The starting design is an antibody Fv, a paired heavy and light variable domain, directed at a core-binding (CB) domain-containing protein from Peribacillus simplex.

Target: MFIKDLLKEFTFDLQIKNYSKRTIETYNYNVGQLINFLETHHDISDVEDVSSLHIKKFIQYQKEIGNKPNYINTIIKSLRAFYSYLVNEEYVSLNALAKIKLLKEDKIVIKTFTDKIASMWQSTLNRRFFMLIKSAGIRPVNFLSLVQG

Starting design: VH: DVQLQESGPSLVKPSQTLSLTCSVTGDSVILSRSSWIRKFPGNRLEYMGYVSYEGRTYYNPSLKSRISITRDTSKNQYYLDLNSVTTEDTATYYCANKGLKYWGQGTLVTVSA VL: DIVLTQSPATLSVTPGNSVSLSCRASQSIRKSLHWYQQKSHESPRLLIKYASRLASGIPSRFSGSGSGTDFTLSINSVETEDFGMYFCQQRYKGPATFGGGTKLEIK

In silico complex, binder last:
Amino acid sequence: MFIKDLLKEFTFDLQIKNYSKRTIETYNYNVGQLINFLETHHDISDVEDVSSLHIKKFIQYQKEIGNKPNYINTIIKSLRAFYSYLVNEEYVSLNALAKIKLLKEDKIVIKTFTDKIASMWQSTLNRRFFMLIKSAGIRPVNFLSLVQG
Amino acid sequence: DVQLQESGPSLVKPSQTLSLTCSVTGDSVILSRSSWIRKFPGNRLEYMGYVSYEGRTYYNPSLKSRISITRDTSKNQYYLDLNSVTTEDTATYYCANKGLKYWGQGTLVTVSA
Amino acid sequence: DIVLTQSPATLSVTPGNSVSLSCRASQSIRKSLHWYQQKSHESPRLLIKYASRLASGIPSRFSGSGSGTDFTLSINSVETEDFGMYFCQQRYKGPATFGGGTKLEIK
């Protein structure tokens, strides 16, 4: 089974279950990152060829390009939801995410300077810009600090 | 780049075991489904079976208990053993991986007395 | 087993013309149909995966279409290096199976 087609089926299933448009877009984007990694780094397009070792390699790749544990964990949670769907629909016999644990997250020490930036960040930046920063592994507070100098 | 190469005898006597090795470079046998395919005289292709990245095997029912596919992860190699061969097993044998994107050169194995 | 029937068995074409090769499955295989080229004394080369997805490094004159039971490989403006055998393969159910092949030869 072609993984991209299964992602389309999964997102349609989420629509039937009344998930929000934003949630569906987040799942589609995050699972899409795995699919792109599998195709470009491992020449894999068939769901039956994906192993837990490939998932571990994907997580390693996310760290190597600079993504932080908090962001990577959002991707892992999306992958868990997708693989739960695949197992329930019997597209796979083994859940490639079953032994994948969330990464230990950094505790964010918010400086008084950054409290105002974090609040401004949520109120002034659009969703697309925010998603771009997350995909690059830049935390919102780190990005604002970088932009302001 | 991924490269596969078959090695083994080119001539096997009837009733013996045909044993082939696939050597893999540029990829790992623990990251790929490792397959064997053969091409008979007359251009008929047969998928023989695989060993998965986890070490599970699948064998074409037409070969039943005659076939064994194994691997050595430390050497990054996988193997075909086909028992009790007859002249009908004369074919070019290929190893392949990554959804049959990468193939070895193939090795002709002739079964004759 | 799922039987794949390729037609025609042999197709003669003048370079520069376009051709279509057929593969018919004995039961629906959705889009789990792959195409390979094999020239004399070479290994098979993956051309098309999942009925219509061009494999990396394959010229755009190759294309694939179909779903269910009827599949087509098209070669637009055949070049001299395109002559050889073409095989379809399914990986939908049971043992993976190949078609009997179509020989593309110079007219």
């Amino acid at each position: 089974m072609f993984i991209k087609d299964l992602l389309k089926e999964f997102t349609f299933d989420l629509q039937i279950k009344n998930y929000s448009k934003r949630t569906i877009e987040t799942y589609n984007y995050n699972v899409g990152q795995l699919i792109n990694f599998l195709e470009t780094h491992h020449d894999i397009s068939d769901v039956e060829d994906v192993s837990s070792l490939h998932i571990k390699k994907f997580i390693q790749y996310q760290k190597e390009i600079g993504n932080k544990p908090n962001y990577i964990n959002t991707i892992i949670k999306s992958l868990r939801a997708f693989y739960s769907y695949l197992v329930n629909e019997e597209y796979v016999s083994l859940n490639a995410l079953a032994k994948i644990k969330l990464l230990k997250e950094d505790k964010i020490v918010i400086k008084t300077f950054t409290d105002k930036i974090a609040s401004m960040w949520q109120s002034t930046l659009n969703r697309r810009f925010f998603m771009l920063i997350k995909s690059a592994g830049i935390r919102p507070v780190n990005f604002l600090s970088l932009v302001q100098g | 780049d991924v490269q596969l190469q078959e090695s083994g005898p080119s001539l096997v006597k009837p009733s013996q075991t045909l044993s082939l090795t696939c050597s893999v470079t540029g990829d790992s046998v623990i990251l790929s489904r490792s397959s064997w395919i053969r091409k008979f005289p007359g251009n008929r292709l047969e998928y023989m079976g695989y060993v998965s990245y986890e070490g599970r095997t699948y064998y074409n029912p037409s070969l039943k208990s005659r076939i064994s596919i194994t691997r050595d992860t430390s050497k990054n190699q996988y193997y075909l053993d086909l028992n009790s061969v007859t002249t009908e097993d004369t074919a070019t044998y290929y190893c392949a991986n990554k959804g049959l994107k990468y193939w070895g050169q193939g090795t002709l194995v002739t079964v004759s007395a | 087993d799922i039987v794949l029937t390729q037609s025609p068995a042999t197709l003669s074409v003048t370079p520069g013309n376009s051709v279509s090769l057929s593969c018919r499955a004995s039961q629906s295989i959705r889009k789990s149909l792959h195409w390979y080229q094999q020239k004399s004394h070479e290994s098979p080369r993956l051309l098309i995966k999942y009925a219509s997805r061009l494999a990396s490094g394959i010229p755009s004159r190759f294309s694939g279409s179909g779903s269910g039971t009827d599949f087509t490989l098209s070669i637009n403006s055949v070049e001299t290096e395109d002559f050889g055998m073409y095989f379809c393969q399914q990986r939908y159910k049971g043992p993976a199976t190949f078609g009997g092949g179509t020989k593309l030869e110079i007219k």

Residues are numbered sequentially along each chain, without an antibody numbering scheme. All structures and changes in binding described here come from computation, not experiment.

The heavy chain lies across the target's stretch from His42 to His54, setting basic side chains against Asp43, Glu48 and Asp49 and nonpolar ones against Leu53. The light chain covers the target's N-terminus and reaches its Glu9, Ser45 and Asp46. Each mutant is built from and compared with the working design, the best one so far.

## Phenylalanine at light 50

The first mutant has phenylalanine in place of light Tyr50, a CDR-L2 residue that rests against the target's Met1, Phe2 and Asp46 and hydrogen-bonds to that aspartate. The replacement is predicted to be harmful, and tyrosine stays. The mutant cannot be placed reliably on the target. Since phenylalanine lacks only the hydroxyl, that polar group probably helps anchor the ring.

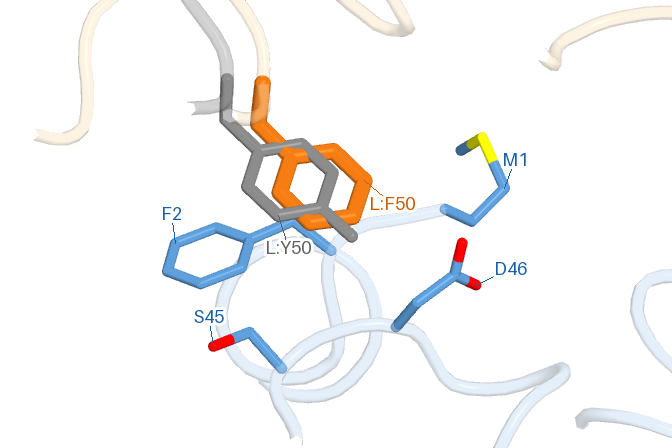
Phenylalanine (orange) in place of light Tyr50 (gray), with the target's Met1, Phe2, Ser45 and Asp46 (blue). Throughout, dashed lines are the polar contacts of just the one model drawn; a bond that most other predictions lack is treated as absent in the text.

## Heavy 52 and light 53

This mutant combines arginine in place of heavy Ser52, a CDR-H2 residue with no consistent target contact, and isoleucine in place of light Arg53, which lies against the target's Phe2. The pair is predicted to be very helpful, and both join the working design.

Heavy Arg52 hydrogen-bonds to the backbone of the target's Glu48, while light Ile53 keeps the contact with Phe2. Light Tyr92 now meets the target's Met1 and light Tyr50 bonds to the backbone of its Asp46, though heavy Arg33 loses its salt bridge to Glu48. Longer reach toward an acidic region and a nonpolar partner for an aromatic ring are both plausible benefits, but their shares cannot be separated.

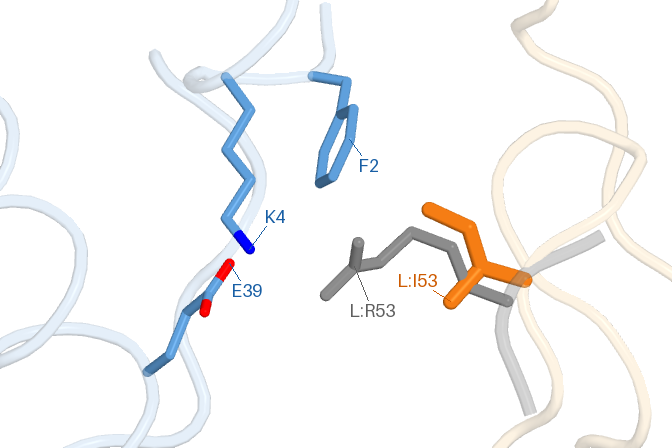
Isoleucine in place of light Arg53, with the target's Phe2, Lys4 and Glu39.

## Leucine at heavy 98

In CDR-H3, heavy Lys98 hydrogen-bonds to the backbone of the target's His42 and lies along His42 and Asp43. Leucine in place of this lysine is predicted to be very harmful and is dropped. No dependable binding arrangement emerges. Leucine offers neither a side-chain hydrogen bond nor a positive charge, which likely suits this acidic spot poorly.

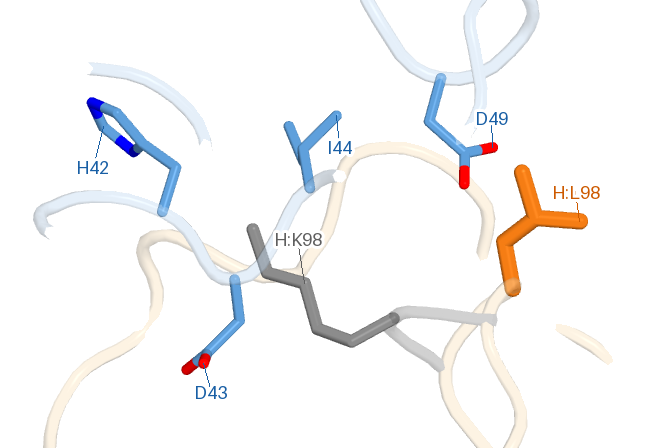
Leucine in place of heavy Lys98, overlaid on the working design's pose beside the target's His42, Asp43, Ile44 and Asp49.

## Lysine at heavy 31

Next comes lysine in place of heavy Leu31, a CDR-H1 residue that nestles against the target's Leu53, His54 and Lys57 and bonds to His54 through its backbone. The change is predicted to be strongly harmful, so leucine remains. The mutant's position on the target is uncertain. A charge probably fits badly against this partly nonpolar helix surface, especially near the target's own Lys57.

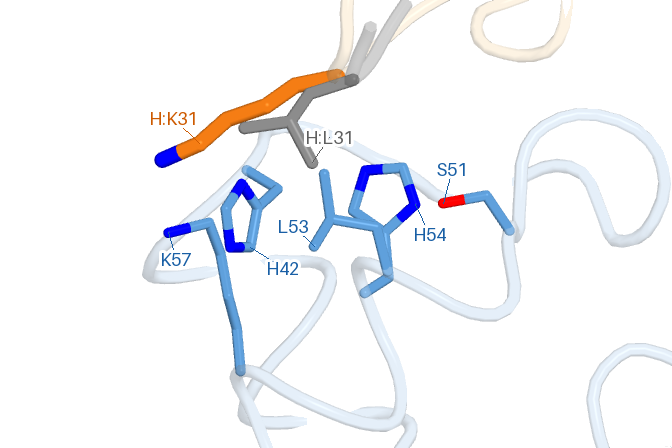
Lysine in place of heavy Leu31, overlaid on the working design's pose beside the target's His42, Ser51, Leu53, His54 and Lys57.

## Glutamate at heavy 53

Heavy Tyr53, in CDR-H2, covers the target's Asp49, Val50 and Ser51 and hydrogen-bonds to the Val50 backbone. Glutamate in place of it is predicted to be harmful and is not kept. The glutamate does form hydrogen bonds, to the target's Ser51 and the backbone of its Ser52. Bringing a negative charge near the target's Glu48 and Asp49 may cost more than those bonds return.

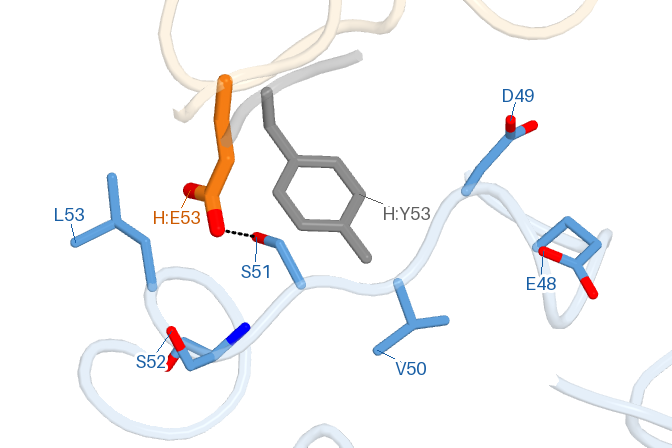
Glutamate in place of heavy Tyr53, with the target's residues Glu48 through Leu53.

## Asparagine at heavy 101

This mutant carries asparagine in place of heavy Lys101, the CDR-H3 residue that forms a salt bridge with the target's Asp43. It is predicted to be harmful, and lysine is retained. Asparagine still hydrogen-bonds to Asp43, but heavy Lys98 loses its contact with that residue. A neutral hydrogen bond seems a poor substitute for the charge pair.

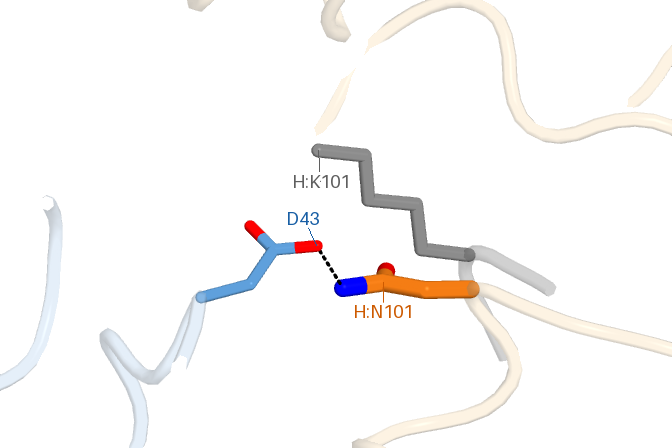
Asparagine in place of heavy Lys101, with the target's Asp43.

## Arginine at light 31

Light Lys31, in CDR-L1, only grazes the target's Asp5. Arginine in place of this lysine is predicted to be helpful and enters the working design. The arginine settles against Asp5 and forms a salt bridge with it. The charge is unchanged, so the gain probably comes from the longer reach and broader hydrogen-bonding tip of the guanidinium group.

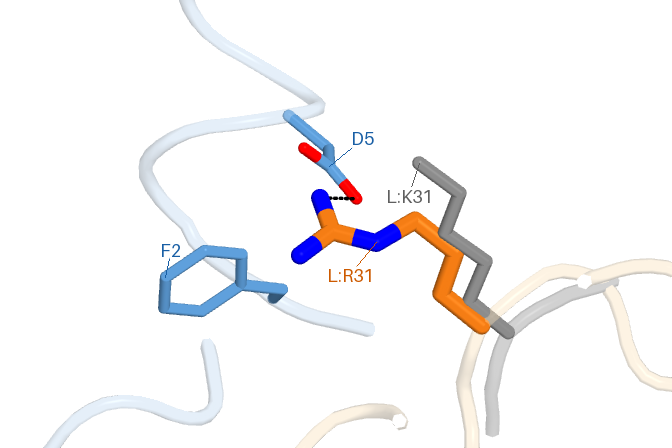
Arginine in place of light Lys31, with the target's Phe2 and Asp5.

## Arginine at light 50

Here the replacement is arginine in place of light Tyr50, which now sits against the target's Phe2, Ser45 and Asp46 and hydrogen-bonds to Asp46. The effect is predicted to be very harmful, and the working design stands.

The arginine leaves Ser45 and Asp46 to pair with the target's Asp5, ending up near the like charge of its Lys4. Light Arg31 loses its own bridge to Asp5, light Lys49 its bond to Ser45, and light Ile53 its contact with Phe2, although light His34 picks up that ring. The new salt bridge appears to come at the expense of its neighbors.

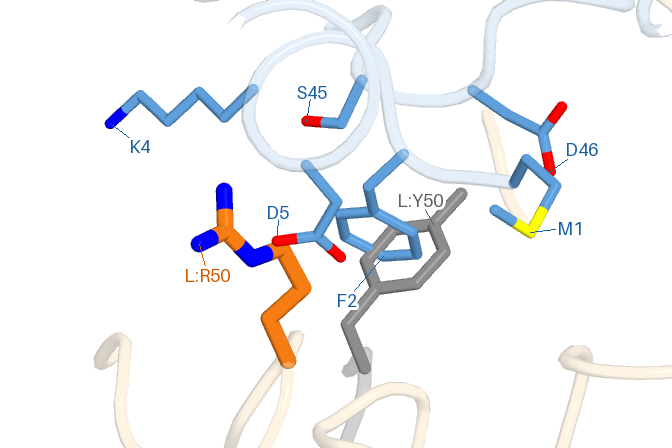
Arginine in place of light Tyr50, with the target's Met1, Phe2, Lys4, Asp5, Ser45 and Asp46.

## Arginine at heavy 32

Heavy Ser32, in CDR-H1, makes no lasting contact with the target. A mutant with arginine in place of it is predicted to be harmful and is set aside. The arginine lies against the target's His42 and bonds to its backbone, and heavy Lys98 loses those same interactions. Heavy Tyr102 also loses its bond to the target's Asp43. The newcomer seems to compete for a site already occupied.

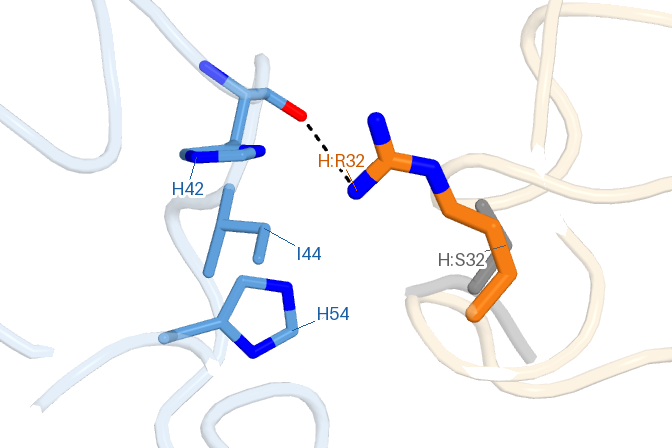
Arginine in place of heavy Ser32, with the target's His42, Ile44 and His54.

## Alanine at heavy 53

Alanine in place of heavy Tyr53 removes the side chain that spans the target's Asp49 to Ser51 and bonds to its Val50 backbone. This is predicted to be helpful, and alanine is carried forward. It merely brushes the target's Ser51 and His54, so contacts do not explain the gain. Perhaps a small residue lets the surrounding loop sit more comfortably.

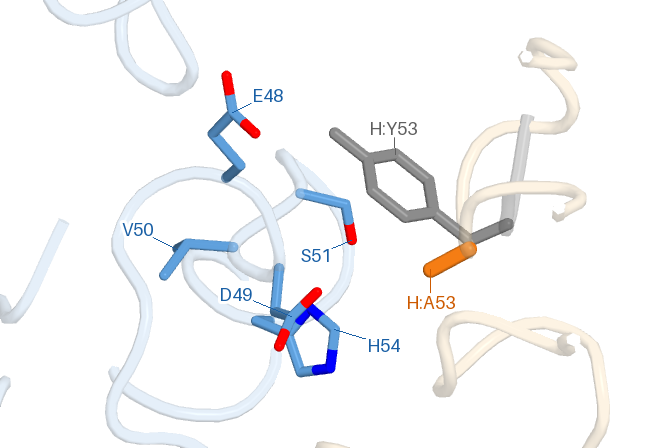
Alanine in place of heavy Tyr53, with the target's Glu48, Asp49, Val50, Ser51 and His54.

## Serine at light 50

The next mutant has serine in place of light Tyr50, the ring that touches the target's Phe2, Ser45 and Asp46. Predicted to be strongly harmful, it is discarded. Serine contacts only Phe2. Light Lys49 gains contact with that residue, but light Arg31 no longer rests on the target's Phe2 and Asp5, and heavy Arg52 loses its bond to the Glu48 backbone. A hydroxyl apparently needs the ring to carry it as far as Asp46.

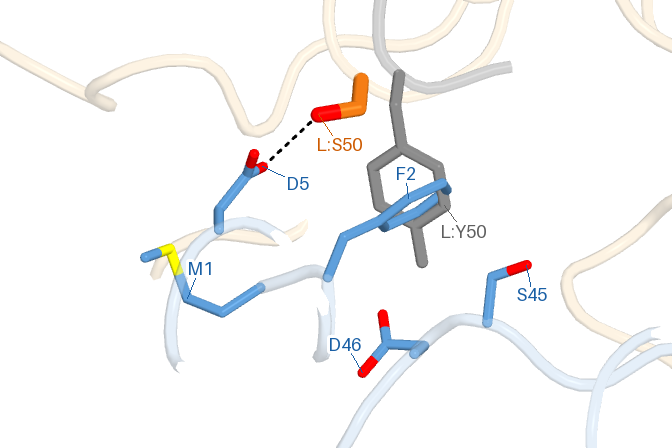
Serine in place of light Tyr50, with the target's Met1, Phe2, Asp5, Ser45 and Asp46.

## Leucine at heavy 53

Heavy Ala53 makes only glancing contact with the target's Ser51 and His54. Leucine in place of it is predicted to be very harmful, so alanine stays. The leucine presses against Ser51 with no other evident change in contacts, leaving the large loss unexplained. A branched nonpolar group may fit this polar spot awkwardly.

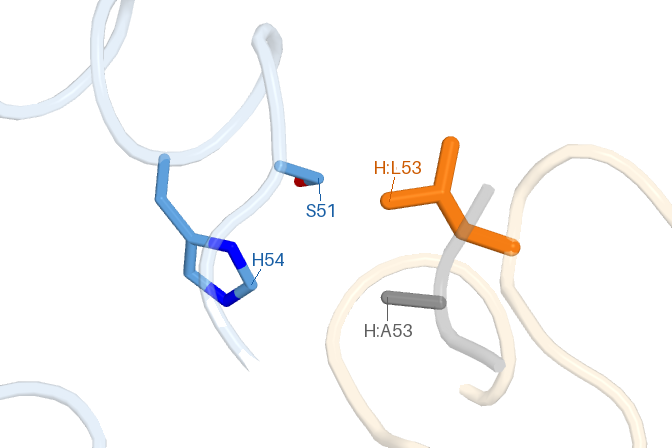
Leucine in place of heavy Ala53, with the target's Ser51 and His54.

## Valine at heavy 31

This mutant has valine in place of heavy Leu31, which by now contacts the target's His42, Leu53, His54 and Lys57. The shortening is predicted to be harmful and is not adopted. Valine keeps the backbone bond to His54 and still meets His42 and Lys57, but no longer fits against Leu53 and His54. Heavy Arg56 and light Lys49 lose their bonds to the target's Ser93 and Ser45, respectively. Leucine's length probably matters as well as its nonpolar character.

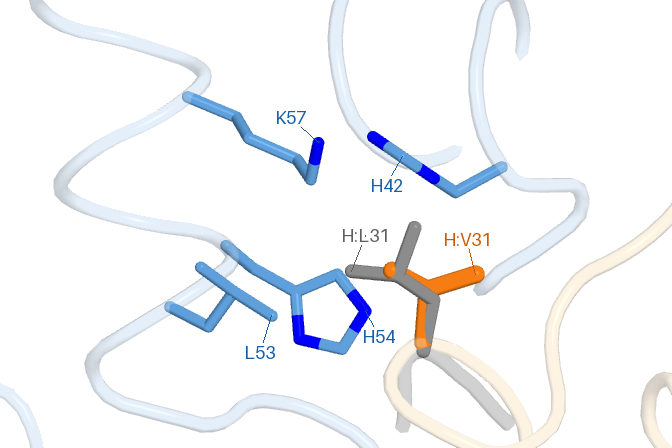
Valine in place of heavy Leu31, with the target's His42, Leu53, His54 and Lys57.

## Heavy 98 and light 50

Aspartate in place of heavy Lys98 comes together with valine in place of light Tyr50. The lysine engages the target's His42 and Asp43, and the tyrosine its Phe2, Ser45 and Asp46. The combination is predicted to be very harmful, and neither is kept. The modelled complex is too uncertain to read. Aspartate could repel the target's Asp43, and valine has no polar ring, so either or both may be responsible.

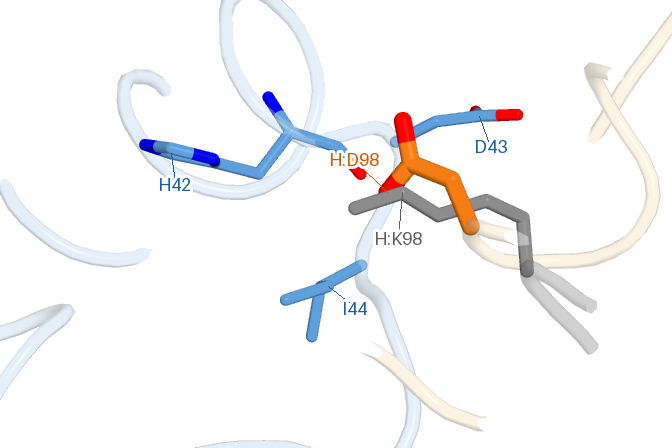
Aspartate in place of heavy Lys98, with the target's His42, Asp43 and Ile44.

## Heavy 30 and light 50

This mutant pairs leucine in place of heavy Ile30, a CDR-H1 residue resting on the target's Leu53, with histidine in place of light Tyr50, which bonds to the target's Asp46. Together they are predicted to be harmless but offer no clear gain, so the working design is unchanged.

The leucine only skims the target's Ser51 and Leu53. Histidine lies against the target's Phe2, Ser45 and Asp46 as tyrosine does and hydrogen-bonds to Ser45, while light Lys49 loses its bond to that serine and light Arg31 its contact with Phe2. Another polar aromatic ring seems acceptable here, though the two replacements could offset each other.

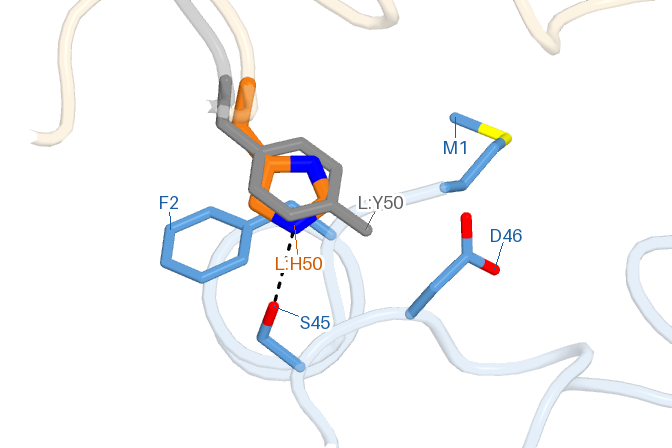
Histidine in place of light Tyr50, with the target's Met1, Phe2, Ser45 and Asp46.

## Heavy 30 and heavy 98

Glutamate in place of heavy Ile30, which touches the target's Leu53, accompanies arginine in place of heavy Lys98, which bonds to the backbone of the target's His42. This pair is predicted to be harmful and is left out.

The arginine forms a salt bridge with the target's Asp43 but lacks the His42 bond, and the glutamate hardly reaches Leu53. Heavy Lys101 gains packing against Asp43, while heavy Leu31 loses packing against the target's His54, and light Lys49 and Tyr50 lose their bonds to its Ser45 and Asp46. The losses likely outweigh the new bridge, but neither replacement can be singled out.

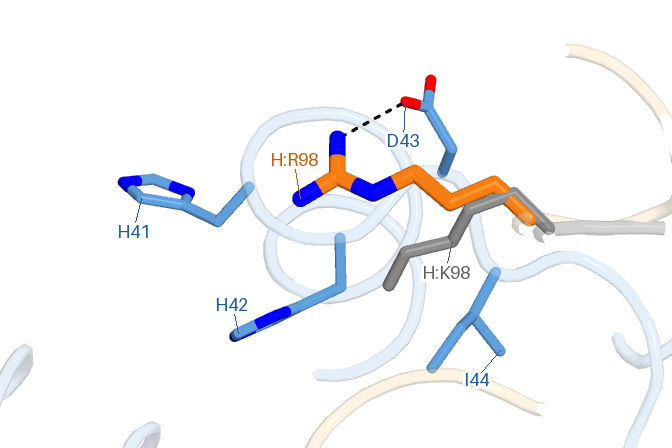
Arginine in place of heavy Lys98, with the target's His41, His42, Asp43 and Ile44.

## The resulting design and what the target favors

The best design overall carries arginine in place of heavy Ser52, alanine in place of heavy Tyr53, arginine in place of light Lys31 and isoleucine in place of light Arg53. It is predicted to bind far better than the starting design, with a confidently modelled interface.

Final design: VH: DVQLQESGPSLVKPSQTLSLTCSVTGDSVILSRSSWIRKFPGNRLEYMGYVRAEGRTYYNPSLKSRISITRDTSKNQYYLDLNSVTTEDTATYYCANKGLKYWGQGTLVTVSA VL: DIVLTQSPATLSVTPGNSVSLSCRASQSIRRSLHWYQQKSHESPRLLIKYASILASGIPSRFSGSGSGTDFTLSINSVETEDFGMYFCQQRYKGPATFGGGTKLEIK

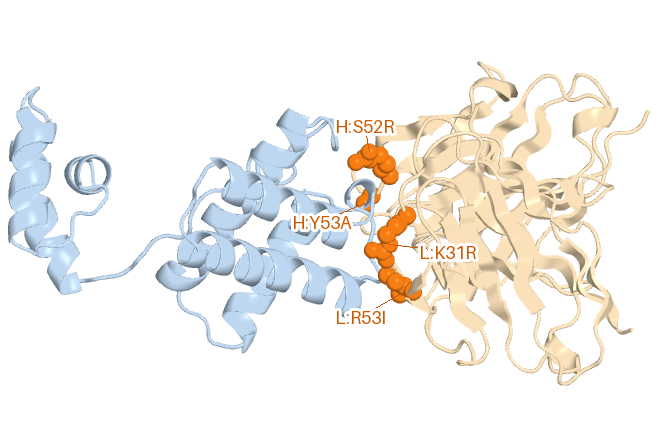
The whole final complex, with the target in pale blue, the binder in pale orange and the side chains that differ from the start as orange spheres.

The predictions favor basic side chains that each have a suitable partner. Heavy Lys98 serves the target's His42 backbone, heavy Lys101 its Asp43, heavy Arg33 its Asp49, and light Arg30 and Arg31 its Glu9 and Asp5. Heavy Arg52 at the target's Glu48 backbone and light Ile53 on its Phe2 are favored as a pair.

Shape matters alongside charge. Light 50 appears to need an aromatic ring that can hydrogen-bond to the target's Ser45 or Asp46, with tyrosine the best supported. Heavy 31 favors leucine against the helix bearing the target's Leu53, His54 and Lys57, and heavy 53 does best with a small alanine.

The predictions argue against removing the positive charge at heavy 98 or 101, shortening heavy 31 or making it basic, and putting glutamate or leucine at heavy 53. They also discourage extra arginines at heavy 32 or light 50, where a new contact with the target displaces one the binder already makes.